# Nanobody edits on the surface of NlpE

The binder covers a surface of helix, strands and loops on the copper resistance protein NlpE from Xanthomonadaceae, possibly just one domain of it. All structures and binding effects here are model predictions, so experiments might show something different.

Target sequence: MNGKATILGVLAAVAAGLPAAPARARDACLVGSWSPVGNGAAEWVQRQAPGMKMMVTQQVATLRLGADGHYSLQSQVRAEAGNEGRSARSDGTFSARGSWSSADGKLTLAPTASTTDGKVELGAGNGPTTGFALPKSGAQATIHEYACKGDVLETRMPIPGVADPIVQRYRRQ

Starting nanobody, numbered sequentially along its chain: QVQLQESGGGLVQPGGSLRLSCAASGSLSWYLLLGWYRQPPGKQREWVATIADDGRTNYADSVKGRFAISRDNAKNTVYLQMNDLKPEDTAVYYCNARGVFLDSWGQGTQVTVSS

Folding the sequences together gives this model.
């Protein structure tokens, strides 16, 4: 898989990348461990498909940005989506690690390793479901506009071809 | 997930036209965004065009006014009409379908624009 992060992969904060900016002193506010508040990717999907109900039923995730320039992300997300004629359910875990940098209001995450485990089940009405493995993310760096103040972090990740970015909010652990 | 197969690539002179097709193995109704990407020789894959399930379209600046994306739901097919082709449009073109929990890619079709 050689493209942008999937919609589900973005729930784990992985997406198609741009080159990392040259390093200046990293924003000290970003350093630390962060827990997502809500799920920005699910909210984004809900806006793109208002006739589909989207619900995250479980989320445990930590984004860790180390002072040494290394990051890690671990995430477990269970989600459902559906309407009268369609249903989808996902249960997956994601991990990534690599380097991070910040410059000019942008946060860059550059993975060197990642894993994706889990499944998606699709159904039509009350009929049988079809299951398959979650799509794996590529190893491309992602660039996020961000605002960081005290214990609050907000990131905005543009999606090519779509006006609305994915907006993810975090609290410092 | 649907399987995607591109066709319609080939060799064309500058100023010429090609129409790429992307056939899906099943219904595209699970997908929110359908798109075309391309990978020029020696470069990273880049976005070209997107069509949303409500019909809204968007294009990279480098192709606006020359390329048109469309879809035919009855045929489960996405098209890219490419006009006024330039040598810098030379690339492998990939079709993509992206849904709530879904991300499918085709295998690619070569487009070469050369005198």
């Amino acid at each position: 898989m050689n493209g942008k992060a999937t919609i589900l992969g973005v729930l784990a904060a992985v997406a198609a990348g741009l080159p990392a900016a040259p390093a200046r002193a990293r924003d000290a506010c970003l350093v630390g461990s962060w827990s997502p508040v809500g799920n920005g990717a699910a909210e984004w999907v809900q806006r793109q498909a208002p006739g589909m109900k989207m619900m995250v039923t479980q989320q445990v995730a930590t984004l860790r940005l180390g002072a040494d320039g290394h990051y890690s992300l671990q995430s477990q997300v269970r989600a459902e989506a559906g309407n009268e004629g369609r249903s989808a359910r996902s249960d997956g875990t994601f991990s990534a690690r690599g380097s991070w940098s910040s410059a000019d209001g942008k946060l860059t995450l550059a993975p060197t390793a990642s894993t994706t485990d889990g499944k998606v089940e699709l159904g039509a009405g009350n009929g049988p479901t079809t299951g398959f493995a979650l799509p794996k993310s590529g190893a491309q760096a992602t660039i996020h506009e961000y605002a960081c103040k005290g214990d609050v972090l907000e990131t905005r990740m543009p999606i090519p071809g779509v006006a609305d970015p994915i907006v993810q909010r975090y609290r410092r652990q | 997930q649907v399987q995607l197969q591109e066709s319609g690539g080939g060799l064309v002179q500058p100023g010429g036209s090609l129409r790429l097709s992307c056939a899906a193995s099943g219904s595209l109704s699970w997908y929110l965004l359908l798109g075309w990407y391309r990978q020029p020789p020696g470069k990273q894959r880049e976005w070209v065009a997107t069509i949303a399930d409500d019909g809204r379209t968007n294009y990279a600046d480098s192709v606006k006014g020359r390329f048109a994306i469309s879809r035919d739901n009855a045929k489960n097919t996405v098209y890219l009409q490419m006009n006024d082709l330039k040598p810098e449009d030379t690339a492998v073109y990939y079709c993509n379908a992206r849904g709530v929990f879904l991300d499918s890619w085709g295998q690619g079709t070569q487009v070469t624009v050369s005198s």

Each trial edits the reference, meaning the best design so far, and is compared with it.

## Hydrophobic contacts of CDR3 and CDR1

Problem 1. Binder Leu102, in CDR3, rests on target Leu122. What is the predicted impact of Leu102 to Phe?

Solution. Predicted binding strength increases, and this variant becomes the reference. Phe102 contacts target Val120, Phe132 and Pro135 instead, probably reaching a hydrophobic patch that leucine misses. Binder Arg98 also moves from target Ile7 to Trp44.

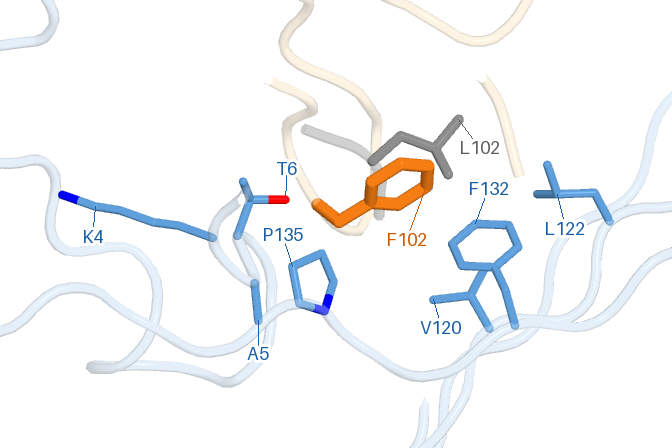
Leu102 to Phe near target Val120, Phe132 and Pro135, with the old side chain gray, the new one orange and target residues blue. Each close-up shows one of several predicted models, with close polar atoms joined by dashes; only those that persist from model to model count as bonds in the text.

Problem 2. Binder Val100, in CDR3, touches target Val45, Met52 and Met54. Does Val100 to Thr leave binding intact?

Solution. No, it greatly impairs predicted binding. Thr100 keeps Val45 and Met54 but loses Met52. The shapes are similar, so the likely cost is placing a hydroxyl among nonpolar side chains.

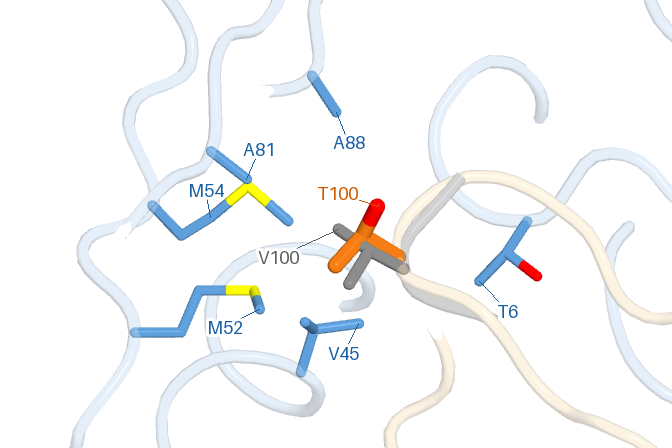
Val100 to Thr near target Val45, Met52 and Met54.

Problem 3. Binder Leu32, in CDR1, leans on Val45 in a target helix. Is Leu32 to Thr an improvement?

Solution. No, a large predicted regression, with no reliable placement of the binder. Shorter, more polar threonine probably covers the helix poorly.

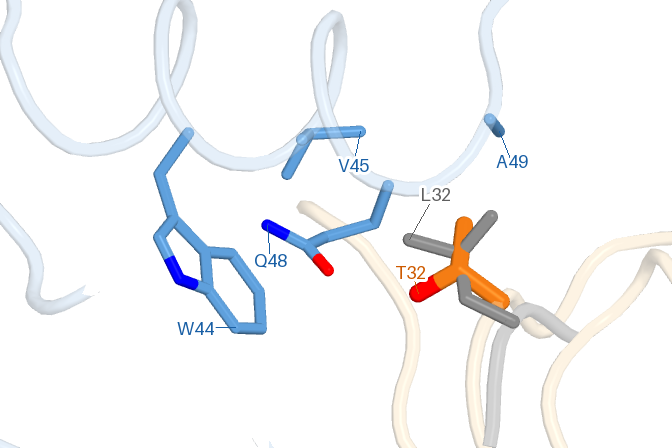
Leu32 to Thr near target Trp44, Val45 and Gln48.

Problem 4. Binder Phe102 meets target Val120, Phe132 and Pro135. Would the binder bind better or worse after Phe102 to Met?

Solution. Neither; predicted binding is similar, so Phe102 stays. Met102 retains Phe132 and Pro135, though not Val120. Hydrophobic reach seems to matter more here than an aromatic ring.

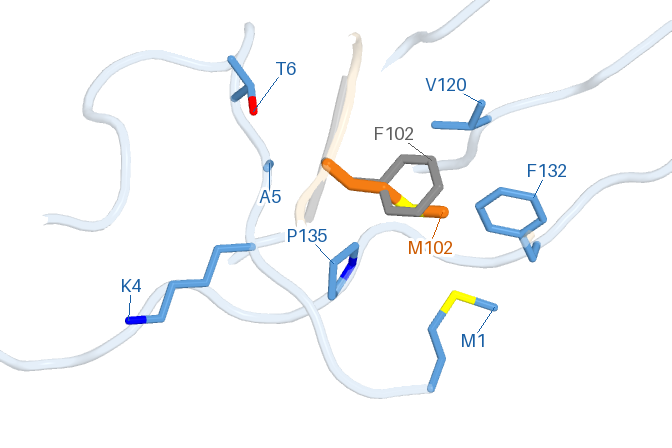
Phe102 to Met near target Val120, Phe132 and Pro135.

## CDR3 between the target's N-terminus and strands

Problem 5. Binder Asp103 lies against target Lys4. How does Asp103 to Arg affect binding strength?

Solution. Predicted strength falls sharply, and the binding position becomes uncertain. Replacing a negative charge with a bulky positive one beside lysine plausibly causes repulsion.

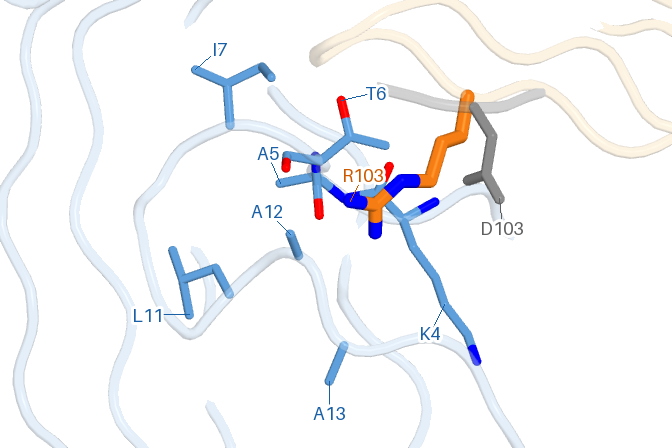
Asp103 to Arg, overlaid on the reference pose, near target Lys4, Ala5 and Thr6.

Problem 6. Binder Phe101 nestles among target Ile7, Met54, Ala79, Glu80, Ala88, Arg89, Ser90 and Val120. Does binding survive Phe101 to Gln?

Solution. No, it is predicted to suffer badly, and no dependable pose emerges. A flexible, polar amide is probably a poor substitute for a ring in this largely nonpolar pocket.

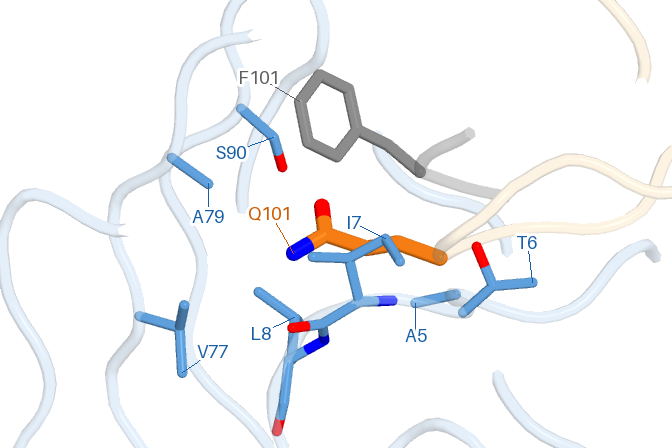
Phe101 to Gln, overlaid on the reference pose, near target Ile7, Ala79 and Ser90.

Problem 7. Binder Phe101 bridges target Ile7 and the strand residues Met54 and Ala79. Does Phe101 to Asn improve binding?

Solution. No, the prediction is a steep regression, again without a settled pose. This shorter amide would presumably leave space empty while burying polar atoms.

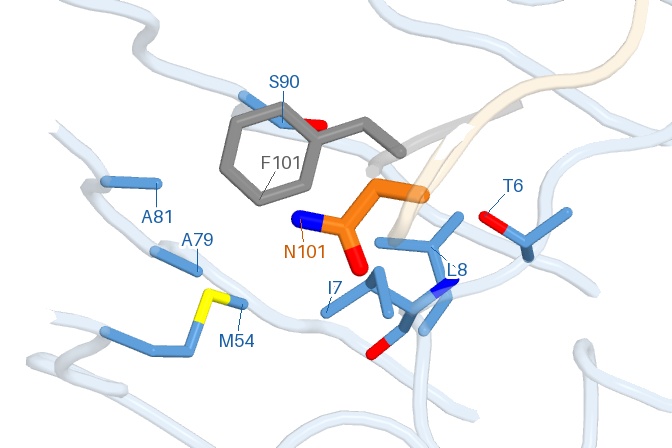
Phe101 to Asn, overlaid on the reference pose, near target Ile7, Met54 and Ala79.

Problem 8. The same binder ring also reaches target Ser90 and Val120. Is binding better or worse after Phe101 to Ser?

Solution. Much worse, the model predicts, and it cannot place the binder with confidence. Serine likely leaves most of the pocket unfilled.

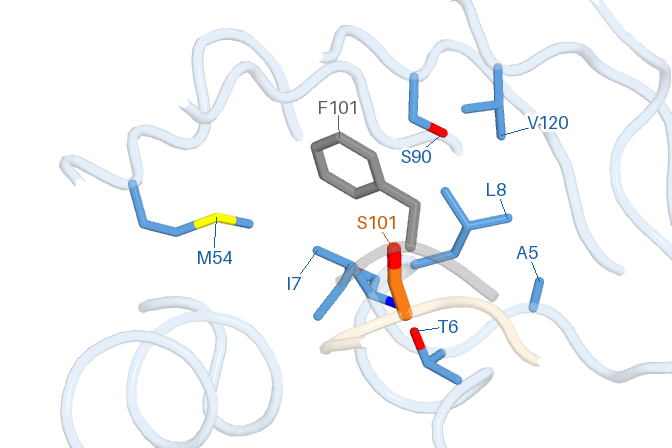
Phe101 to Ser, overlaid on the reference pose, near target Met54, Ser90 and Val120.

## Around the target's Arg86 strand and Met52

Problem 9. Binder Trp30, in CDR1, covers target Met52, Arg86, Ser87 and Ala88. What does Trp30 to Ala do to binding strength?

Solution. Predicted strength decreases. Ala30 only grazes Arg86, which suggests that a methyl group cannot replace the ring's broad contact.

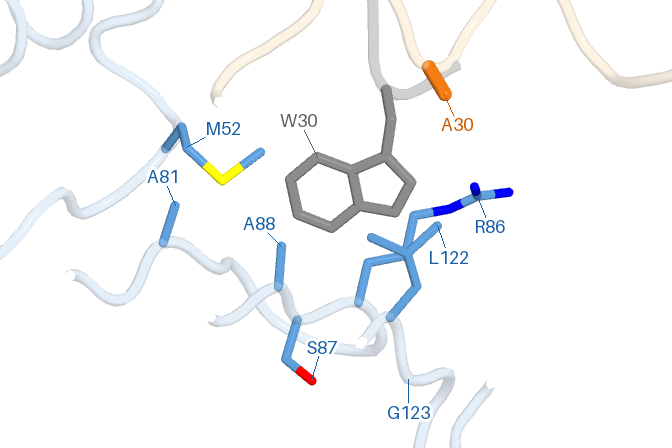
Trp30 to Ala near target Met52, Arg86, Ser87 and Ala88.

Problem 10. Binder Phe101 sits against target Ala88, Arg89 and the rest of its pocket. Does Phe101 to Ile preserve binding?

Solution. No, predicted binding is severely impaired, with no trustworthy pose. Isoleucine is hydrophobic too, so the pocket apparently also needs phenylalanine's size or flat shape.

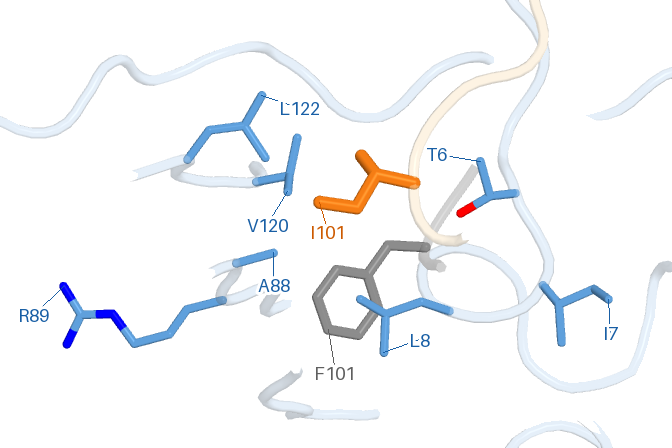
Phe101 to Ile near target Ile7, Ala88, Arg89 and Val120.

Problem 11. Binder Val100 contacts target Val45, Met52 and Met54. Does Val100 to Phe represent an improvement?

Solution. No; predicted binding is neither better nor worse, and Val100 stays. Phe100 trades Met54 for Ala81, while binder Trp30 gives up target Met52 and Ala88 for Leu122. Together with the threonine result, this suggests that nonpolar character matters more than size.

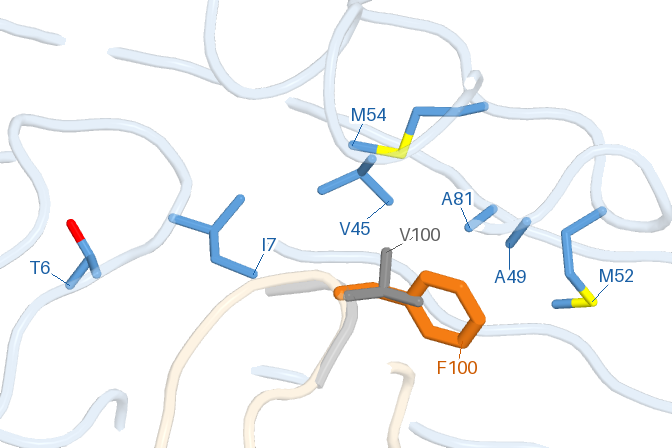
Val100 to Phe near target Val45, Met52, Met54 and Ala81.

Problem 12. Binder Trp30 spans target Met52 and the strand from Arg86 to Ala88. Would the binder hold the target more or less tightly after Trp30 to Arg?

Solution. Less tightly, according to the prediction. The binder adopts a different pose, in which Arg30 merely brushes target Gly3 and Lys4. Losing the ring and bringing positive charge toward Arg86 may both disfavor the original site.

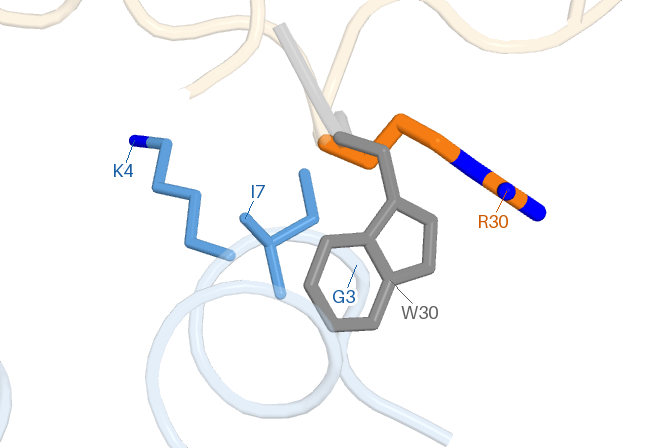
Trp30 to Arg near target Gly3, Lys4 and Ile7, with the reference overlaid on the new pose.

Problem 13. Binder Trp30 lays its ring along target Arg86, Ser87 and Ala88. What effect does Trp30 to Asn have?

Solution. Binding is predicted to weaken. The pose changes, and Asn30 makes no consistent target contact. A small polar group probably offers too little surface to hold the strand.

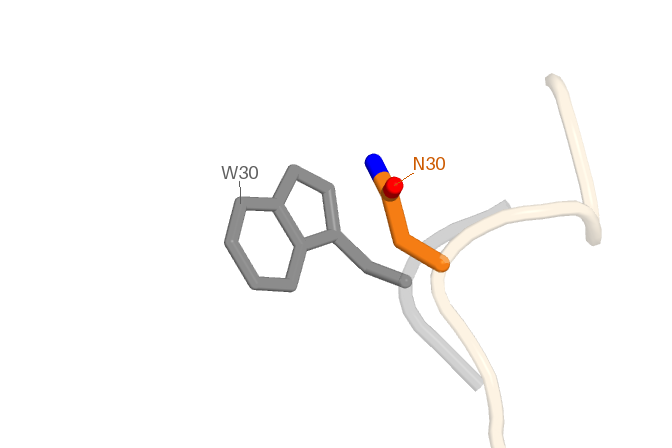
Trp30 to Asn, with the reference overlaid on the new pose and no target residue close enough to draw.

## The CDR3 backbone and the CDR1 face

Problem 14. Binder Gly99, in CDR3, has no lasting contact with the target. Does Gly99 to Tyr leave binding intact?

Solution. No, it heavily impairs predicted binding. The binder sits differently, with Tyr99 just skimming target Gly9. The contacts do not explain the loss, though the loop may need glycine's small size or backbone freedom.

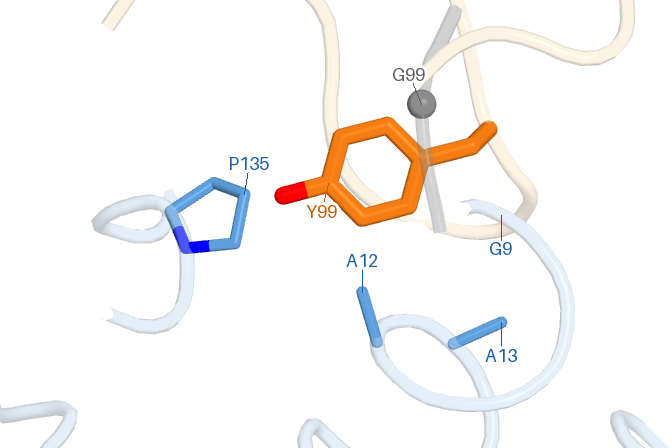
Gly99 to Tyr near target Gly9, Ala12 and Ala13, with the reference overlaid on the new pose.

Problem 15. Binder Trp30 rests on target Met52, Arg86, Ser87 and Ala88. Is Trp30 to Phe an improvement?

Solution. Yes, a predicted improvement, and it joins Phe102 in the reference. Phe30 keeps those partners and adds Ala81 and Leu122, although binder Leu33 loses target Trp44. The smaller ring seems to fit more snugly while preserving the aromatic face that alanine, arginine and asparagine lack.

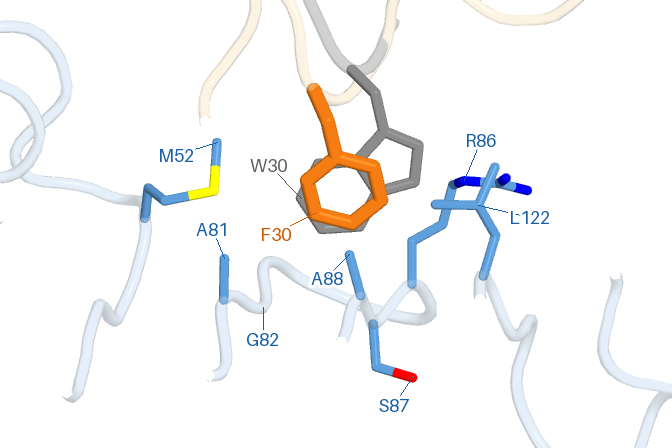
Trp30 to Phe near target Met52, Ala81, Arg86, Ala88 and Leu122.

Problem 16. Binder Leu33, in CDR1, touches Val162 in a target loop. Would the binder bind better or worse after Leu33 to Phe?

Solution. Better, as modelled, and the edit is kept. Phe33 holds Val162 and reaches target Trp44 and Gln48, probably bridging loop and helix. Nearby, binder Ser29 gains a backbone hydrogen bond to target Asn83, Phe30 also meets Asn83, and Leu32 reaches Gln48.

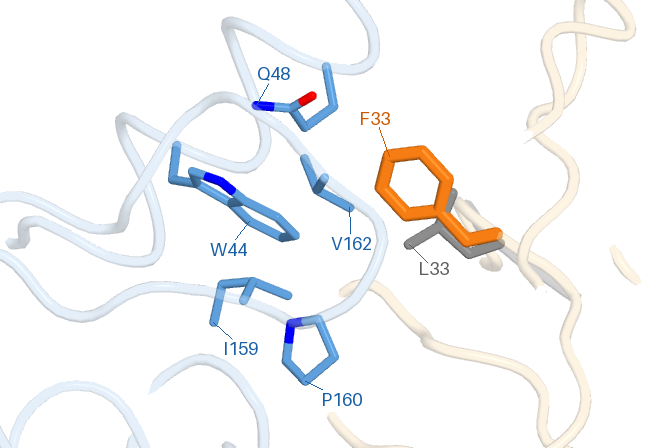
Leu33 to Phe near target Trp44, Gln48 and Val162.

## What this target wants from a binder

The best design combines Leu102 to Phe, Trp30 to Phe and Leu33 to Phe. It is predicted to bind far better than the starting nanobody, with a confidently modelled interface.

Final sequence: QVQLQESGGGLVQPGGSLRLSCAASGSLSFYLFLGWYRQPPGKQREWVATIADDGRTNYADSVKGRFAISRDNAKNTVYLQMNDLKPEDTAVYYCNARGVFFDSWGQGTQVTVSS

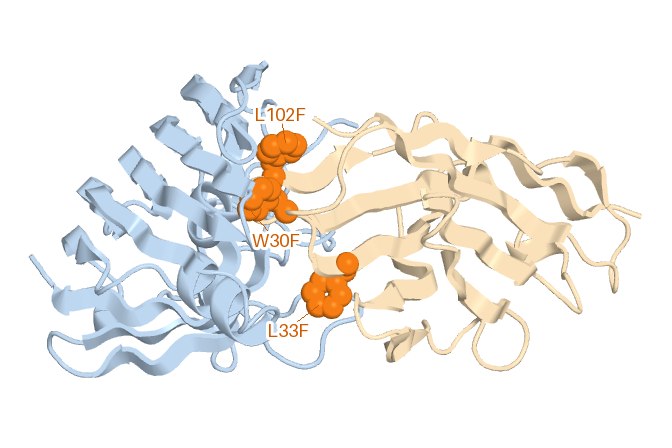
The final complex, with the target pale blue, the binder pale orange and side chains that differ from the start as orange spheres.

The predictions favor a hydrophobic binder face built around Phe101, in the pocket lined by target Met54, Ala79, Ala88 and Val120. In CDR1, they favor Phe30 along the target's Arg86 strand, Leu32 on its Val45 helix, and Phe33 between its Trp44 and Val162. Binder position 100 takes nonpolar Val or Phe, while position 102 takes Phe or Met to reach target Phe132 and Pro135. In the final model, backbone hydrogen bonds also join binder Phe101 and Asp103 to target Thr6 and Lys4, respectively.

The predictions argue against polar side chains at binder positions 30, 32, 100 and 101, and against shrinking position 30 to alanine or replacing the ring at 101 with isoleucine. They also favor keeping Gly99 over bulky tyrosine, and Asp103 over a positively charged arginine beside target Lys4.